Nanobody variants against an Enterococcus polymorphic toxin type 50 domain-containing protein

Target sequence: MKDFRYDNKYDNIRSKINAEKFNRHIRGTKEYEAYLARGTRTGQAPSYLTISAKKAQQLISENVKDFNIAKQRIDFGSNIGYYVDQKTGKTQATTVGVVHVSKTGIHIVPTRPRGG

Starting nanobody (VHH): QLQLVESGGGLVQAGGSLRLSCTASGRFAIMGWFRQGPGKEREFVALIDLRDGDTIYADSVKGRFTISRDNAKNTLYLQMNSLKSEDTAVYYCAASFDPSALYDDYNYWGKGTRVTVSS

The two are predicted to dock like this:
């Protein structure tokens, strides 16, 4: 499985969580509520994190070695939240997330648990 | 029923240009283009994260291809310039509601549009 990479290295490595993108996956935020409204019209509720931004930043620092990889699947080894299957609505606790690196920062989207 | 419909494929001379379109019937989180050449496995070409407009390209197409969108028409585009014989393939539009999607996680696929680049 090939990693998606940016076409050039960023002058400044983006290791800092982008609050807006992070909040899309935190229940109760404006960003999450907007995302939920979109999901309920076309599918299921979005996957959501149950960890703080501070904890998420710590996990990123411990587990991400190359910030030029735009999307990478990481098993963080501890519960980060819930994966919601967008086809079926099945909801499962997960330790696994995809780390997204963009020009404006980094965030985590929960994804399918290992073996699941 | 959610659908992705590609168009714009055809026969083109090497060095030429072609624009592919993909009309989507739903609001996806991420969309992309993949291609499958004769006797080859399907490969990633480009993607756009529809939440913020971020784009990623395969190395083989960087600088030649541009992915873009028209939100009013719910249409994804692939502008292909400086075409080479190696670009001959069936091109597929793919999409997911899940922004954690990778190559194998796209749930919605078009039927494809054929691009043939003659030397």
């Amino acid at each position: 499985m090939k990693d998606f990479r940016y076409d050039n290295k960023y002058d400044n490595i983006r290791s800092k969580i982008n609050a807006e993108k992070f909040n899309r996956h935190i229940r109760g935020t404006k960003e999450y509520e907007a995302y939920l409204a979109r999901g309920t019209r076309t599918g299921q509720a979005p996957s959501y994190l149950t960890i703080s931004a501070k904890k998420a930043q710590q996990l990123i620092s411990e587990n991400v070695k190359d910030f030029n990889i735009a999307k990478q699947r990481i098993d963080f080894g501890s519960n980060i939240g819930y994966y919601v299957d967008q086809k079926t609505g099945k909801t499962q606790a997960t330790t696994v997330g995809v780390v997204h690196v963009s020009k404006t920062g980094i965030h985590i989207v929960p994804t399918r648990p290992r073996g699941g | 029923q959610l659908q992705l419909v590609e168009s714009g494929g055809g026969l083109v001379q090497a060095g030429g240009s072609l624009r592919l379109s993909c009309t989507a019937s739903g609001r996806f989180a991420i969309m992309g283009w993949f291609r499958q050449g004769p006797g080859k496995e399907r490969e990633f070409v480009a993607l756009i994260d529809l939440r913020d407009g971020d784009t990623i390209y395969a190395d083989s197409v960087k600088g030649r291809f541009t992915i873009s969108r028209d939100n009013a028409k719910n249409t994804l585009y692939l502008q292909m310039n400086s075409l080479k014989s190696e670009d001959t393939a069936v091109y597929y539009c793919a999409a997911s509601f899940d922004p954690s999607a990778l190559y194998d996680d796209y749930n919605y696929w078009g039927k494809g549009t054929r691009v043939t680049v003659s030397s």

The site was rich in basic residues, including target K21 and R24 on a helix and K71 and R73 on a strand, with a nonpolar patch at V98 and V109. Both chains are numbered sequentially, without an antibody numbering scheme. All structures and binding outcomes were computed, and none was measured. Each mutant was made from and compared with the incumbent, the best design up to that point.

Predicted binding after A29→K + Y103→W deteriorated sharply. Binder A29 had only grazed target Y35, whereas binder Y103 had lain against target M1, K2 and F4 and hydrogen-bonded to the K2 backbone. The mutant could not be placed reliably on the target, and neither replacement could be blamed alone.

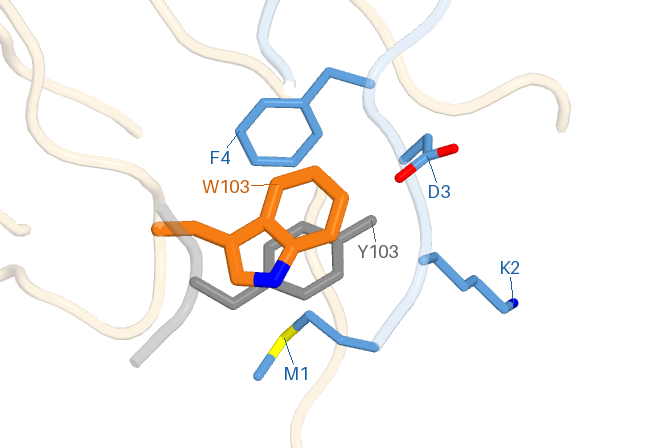
Y103→W is overlaid on the earlier pose, with the old side chain gray, the new one orange and target M1, K2, D3 and F4 blue. The close-ups each come from a single predicted structure, whose polar contacts are dashed; some don't hold up in repeat predictions, and the text doesn't count them.

Set against the incumbent, D104→L was predicted to be far inferior. Binder D104 had held no steady contact with the target, so the contacts did not explain why leucine left the complex without a dependable pose.

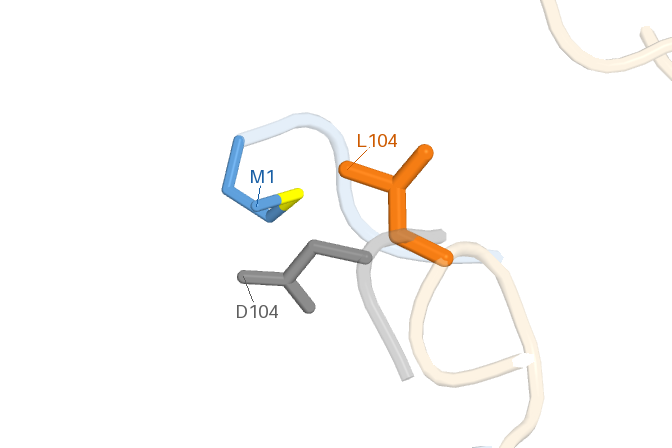
D104→L is overlaid on the earlier pose beside target M1.

D54→Y + F97→M gave a much worse predicted binder. Binder D54 had formed a salt bridge with target K21, and binder F97 had rested on target T42 and Q86. No convincing complex emerged, perhaps through loss of the charge, the phenyl ring or both.

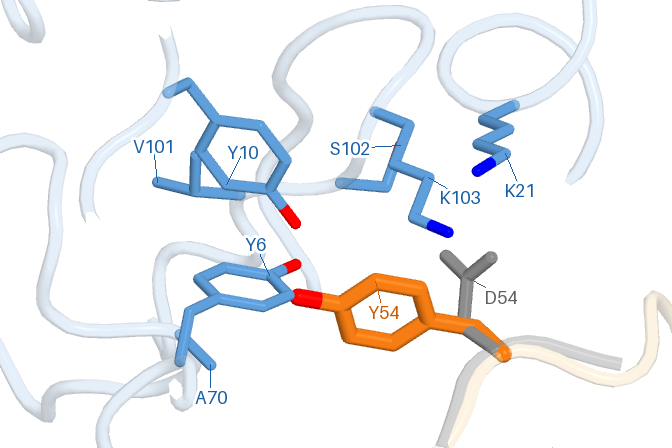
D54→Y is overlaid on the earlier pose near target Y6, Y10, K21 and A70.

Modelled binding fell steeply after D52→W + A101→Q. Binder D52 had paired with target K21 and R24, while the backbone of binder A101 had hydrogen-bonded to target K71. The mutant's placement was uncertain. Trading an acid between basic residues for a bulky ring was a plausible cause, though it was not tested alone.

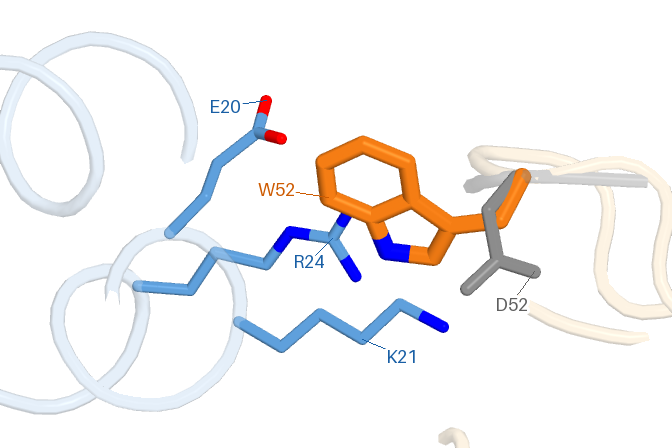
D52→W is overlaid on the earlier pose near target E20, K21 and R24.

The D105→E mutant was computed to be superior and became the incumbent. Like aspartate, glutamate formed salt bridges with target R73 and R112, and its extra methylene may have eased the reach. Elsewhere, binder R27 gained a hydrogen bond to the backbone of target R38, and binder I56 lost contact with target F4.

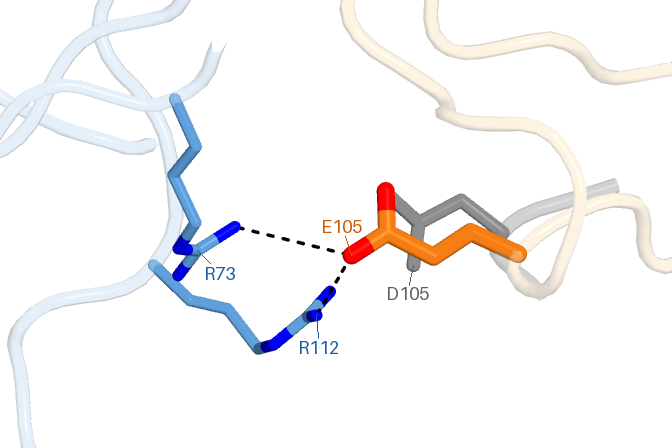
D105→E is shown with target R73 and R112.

S100→R made a far worse binder in the prediction. Binder S100 had nestled against target V98 and V109 and hydrogen-bonded to T111. Arginine yielded no reliable pose, suggesting that a large cationic group fitted poorly on this partly nonpolar patch.

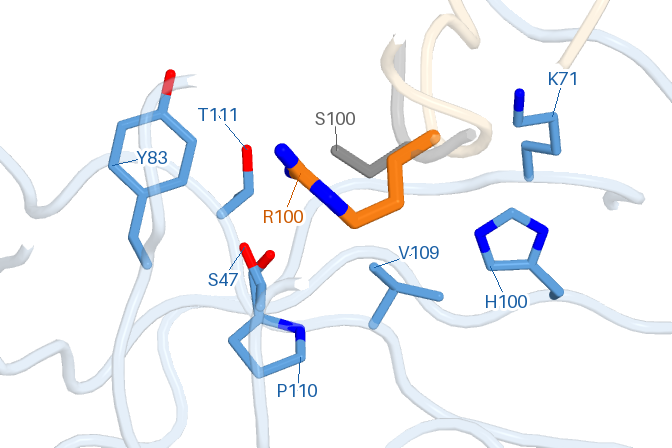
S100→R is overlaid on the earlier pose near target K71, H100, V109 and T111.

Expected binding deteriorated greatly after E105→V. Valine could not keep the salt bridges to target R73 and R112, and the model settled on no clear complex. Since both aspartate and glutamate had made these pairs, the negative charge probably mattered.

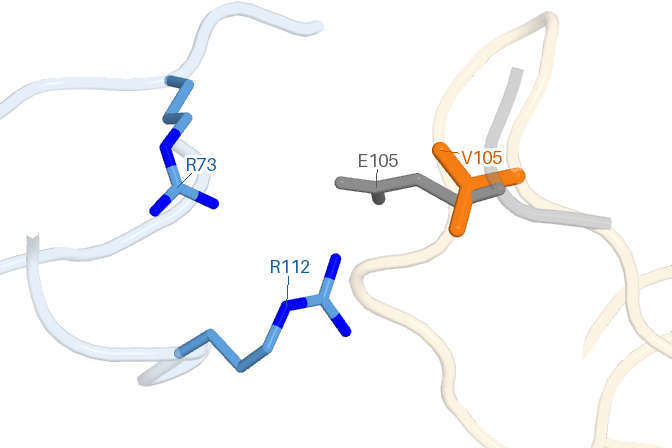
E105→V is shown with target R73 and R112.

Compared with the incumbent, A101→F was about equal in predicted binding and was not kept. The backbone hydrogen bond to target K71 gave way to packing against target R112, while binder D98 and S100 gained packing against target Q86 and T111, respectively. The gains and the loss may have cancelled.

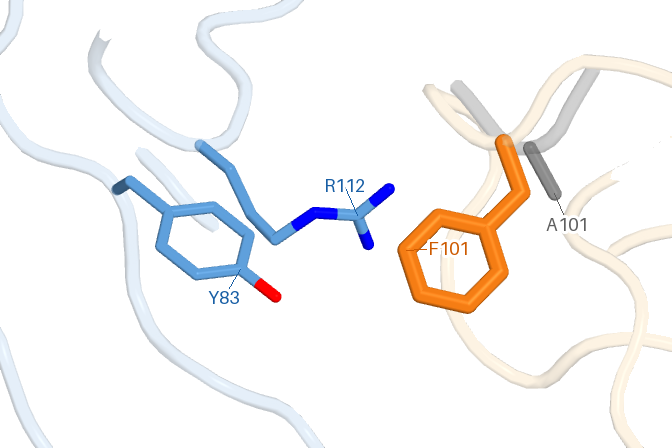
A101→F is shown with target Y83 and R112.

R51→E + I56→Y produced a worse predicted binder. Binder R51 had sat near the like charge of target R24, hydrogen-bonded to H25 and leaned on Y35; glutamate touched and hydrogen-bonded to Y35. Binder Y56 kept isoleucine's contacts with target A70 and K71 and added Y6. Binder S100 gained a hydrogen bond to target H100, but binder F97 lost target T40 and binder A101 lost its backbone bond to target K71. Those losses may have outweighed the relief of charge repulsion.

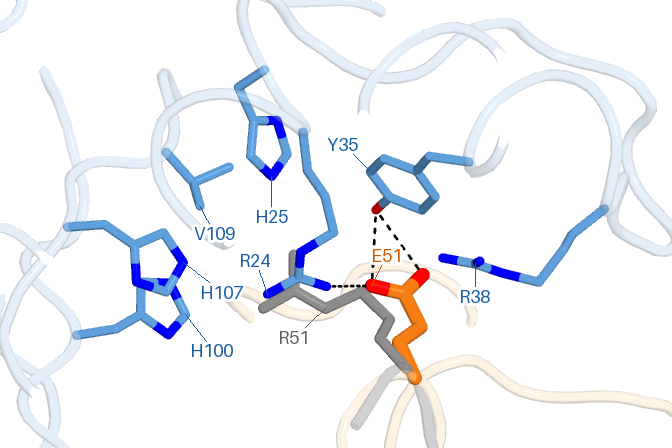
R51→E is shown with target R24, H25, Y35 and R38.

Computed binding dropped markedly after R27→Y + D54→N. Binder R27 had lain against target R38 and hydrogen-bonded to its backbone, and binder D54 had paired with target K21. The mutant had no trustworthy pose. Both mutants lacking D54 had thus fared badly, which hinted that its charge mattered, although each carried a second replacement.

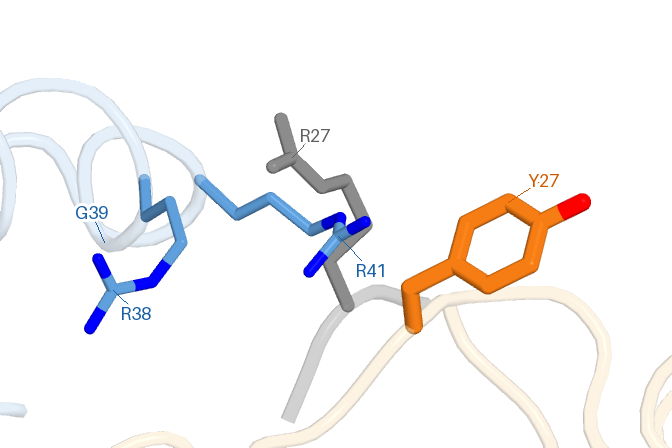
R27→Y is shown with target R38, G39 and R41.

The L47→T + R51→E mutant was predicted to be far superior and took over as incumbent. Binder L47 had only brushed target K71, and threonine made no lasting contact. Binder E51 now packed against target R24, Y35 and R38 and formed a salt bridge with R38. Binder R27 exchanged its hydrogen bond to the target backbone at R38 for bonds at G39 and R41, and binder S100 gained one to target H100. Removing a cation from among arginines made chemical sense, but the same replacement had lost alongside I56→Y, so its partner appeared to matter.

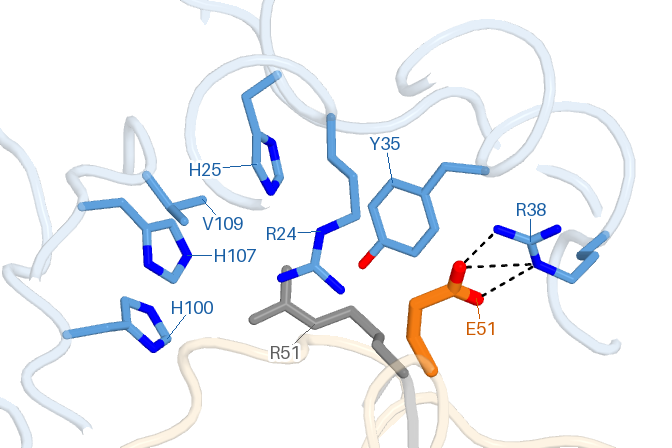
R51→E is shown among target R24, H25, Y35 and R38.

Predicted binding declined after T55→V. Binder T55 had made only glancing contact with target Y6, and valine made no steady contact, so the interface offered little explanation.

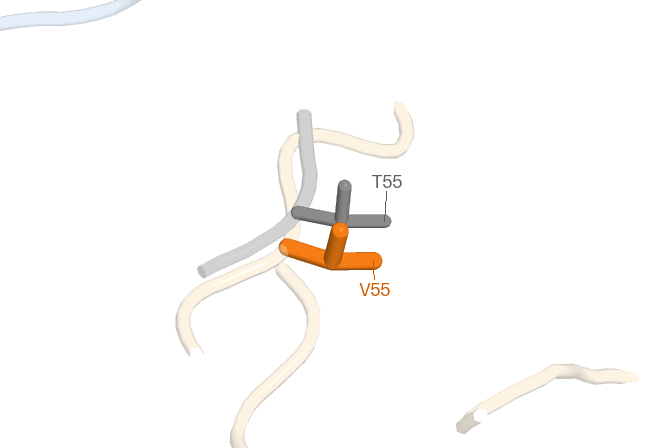
T55→V is shown with no target residue close enough to draw.

Against the incumbent, E51→Y was superior in modelled binding and was carried forward. Tyrosine gave up the salt bridge but still packed against target R24, Y35 and R38. Binder D52 gained packing against target R24, and the hydrogen bond from binder R27 to the target backbone moved from G39 back to R38. A neutral ring may have suited these flat arginine and tyrosine groups better than either charge did.

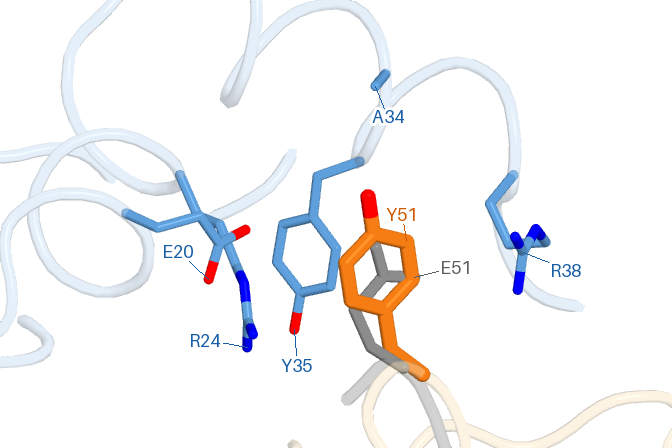
E51→Y is shown with target E20, R24, A34, Y35 and R38.

R27→S + D52→F gave a weaker binder by prediction. Serine hydrogen-bonded to target R41 but lacked arginine's contacts with target R38 and T40. Phenylalanine lay against target R24 and Y35, without the salt bridges to K21 and R24. Binder F28, L50 and Y51 gained contacts with target R41, while binder L2, Y51 and F97 lost target R41, R24 and T40, respectively. The new contacts apparently did not make up for those lost.

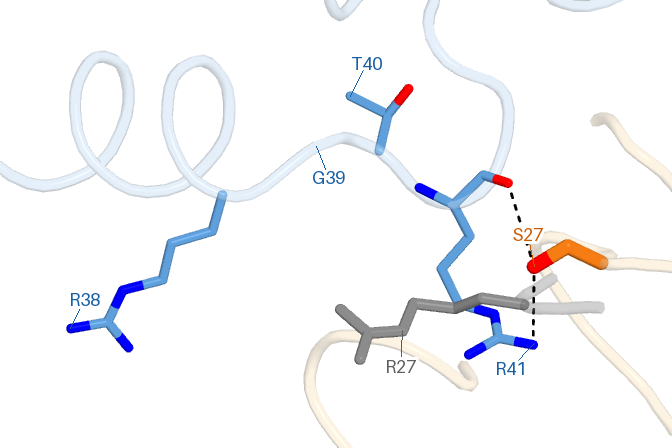
R27→S is shown with target R38, G39, T40 and R41.

Expected binding worsened after S100→K. Lysine kept serine's contacts with target V98, V109 and H100 and added packing and a hydrogen bond at H107. Binder D54 also bonded to target H100, while binder F97 lost target T40. The cost of partly burying a positive charge may have exceeded the gains.

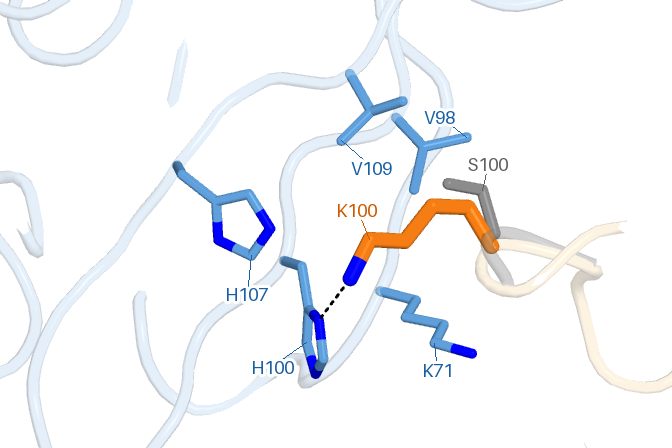
S100→K is shown with target K71, V98, H100, H107 and V109.

The S100→F mutant was computed to be far inferior to the incumbent. Phenylalanine could not supply serine's hydrogen bond to target H100, and no reliable pose was found. With arginine and lysine also losing, size seemed a likelier common problem than charge.

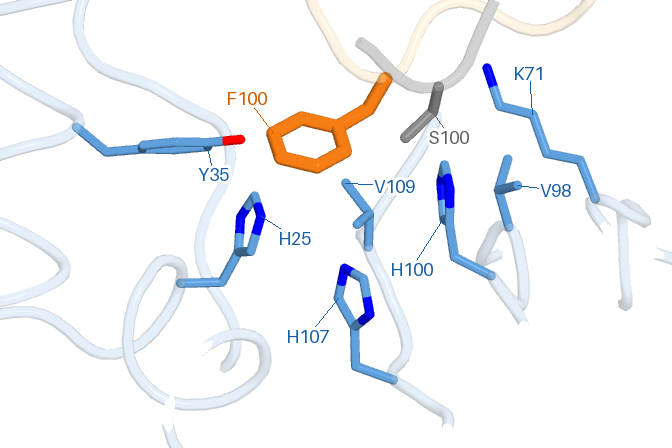
S100→F is shown with target V98, H100, H107 and V109.

The best design overall carried L47→T + R51→Y + D105→E. Its interface was modelled with confidence, and it was predicted to bind far better than the start.

Final nanobody: QLQLVESGGGLVQAGGSLRLSCTASGRFAIMGWFRQGPGKEREFVATIDLYDGDTIYADSVKGRFTISRDNAKNTLYLQMNSLKSEDTAVYYCAASFDPSALYDEYNYWGKGTRVTVSS

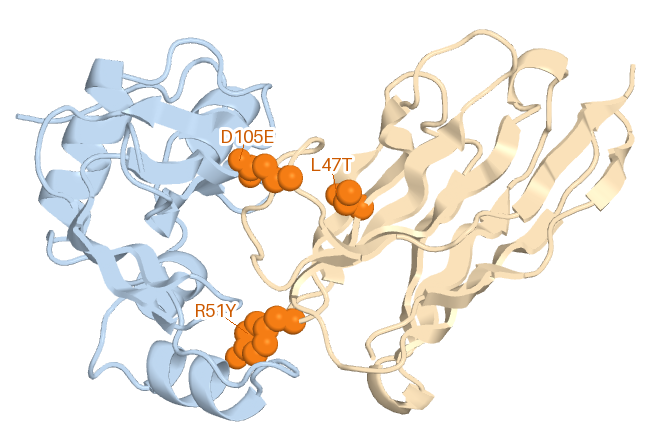
The final complex is shown with the target pale blue, the binder pale orange and the side chains that differ from the start as orange spheres.

The predictions favored acids facing the target's basic residues: binder D52 at target K21 and R24, binder D54 at target K21, and glutamate at binder 105, which in the final model paired only with target R73. At binder 51 they preferred tyrosine against target R24, Y35 and R38, and at binder 100 a small serine against target V98, V109 and H100. Binder L2, R27 and F97 covered the target loop around R41. Binder I56 and L102 supplied nonpolar packing at target K71, which also hydrogen-bonded to the binder backbone at P99 and A101.

The predictions disfavored large side chains at binder 100, valine at 55 or 105, and leucine at 104. They also went against removing binder D52 or D54, although that evidence came only from paired replacements.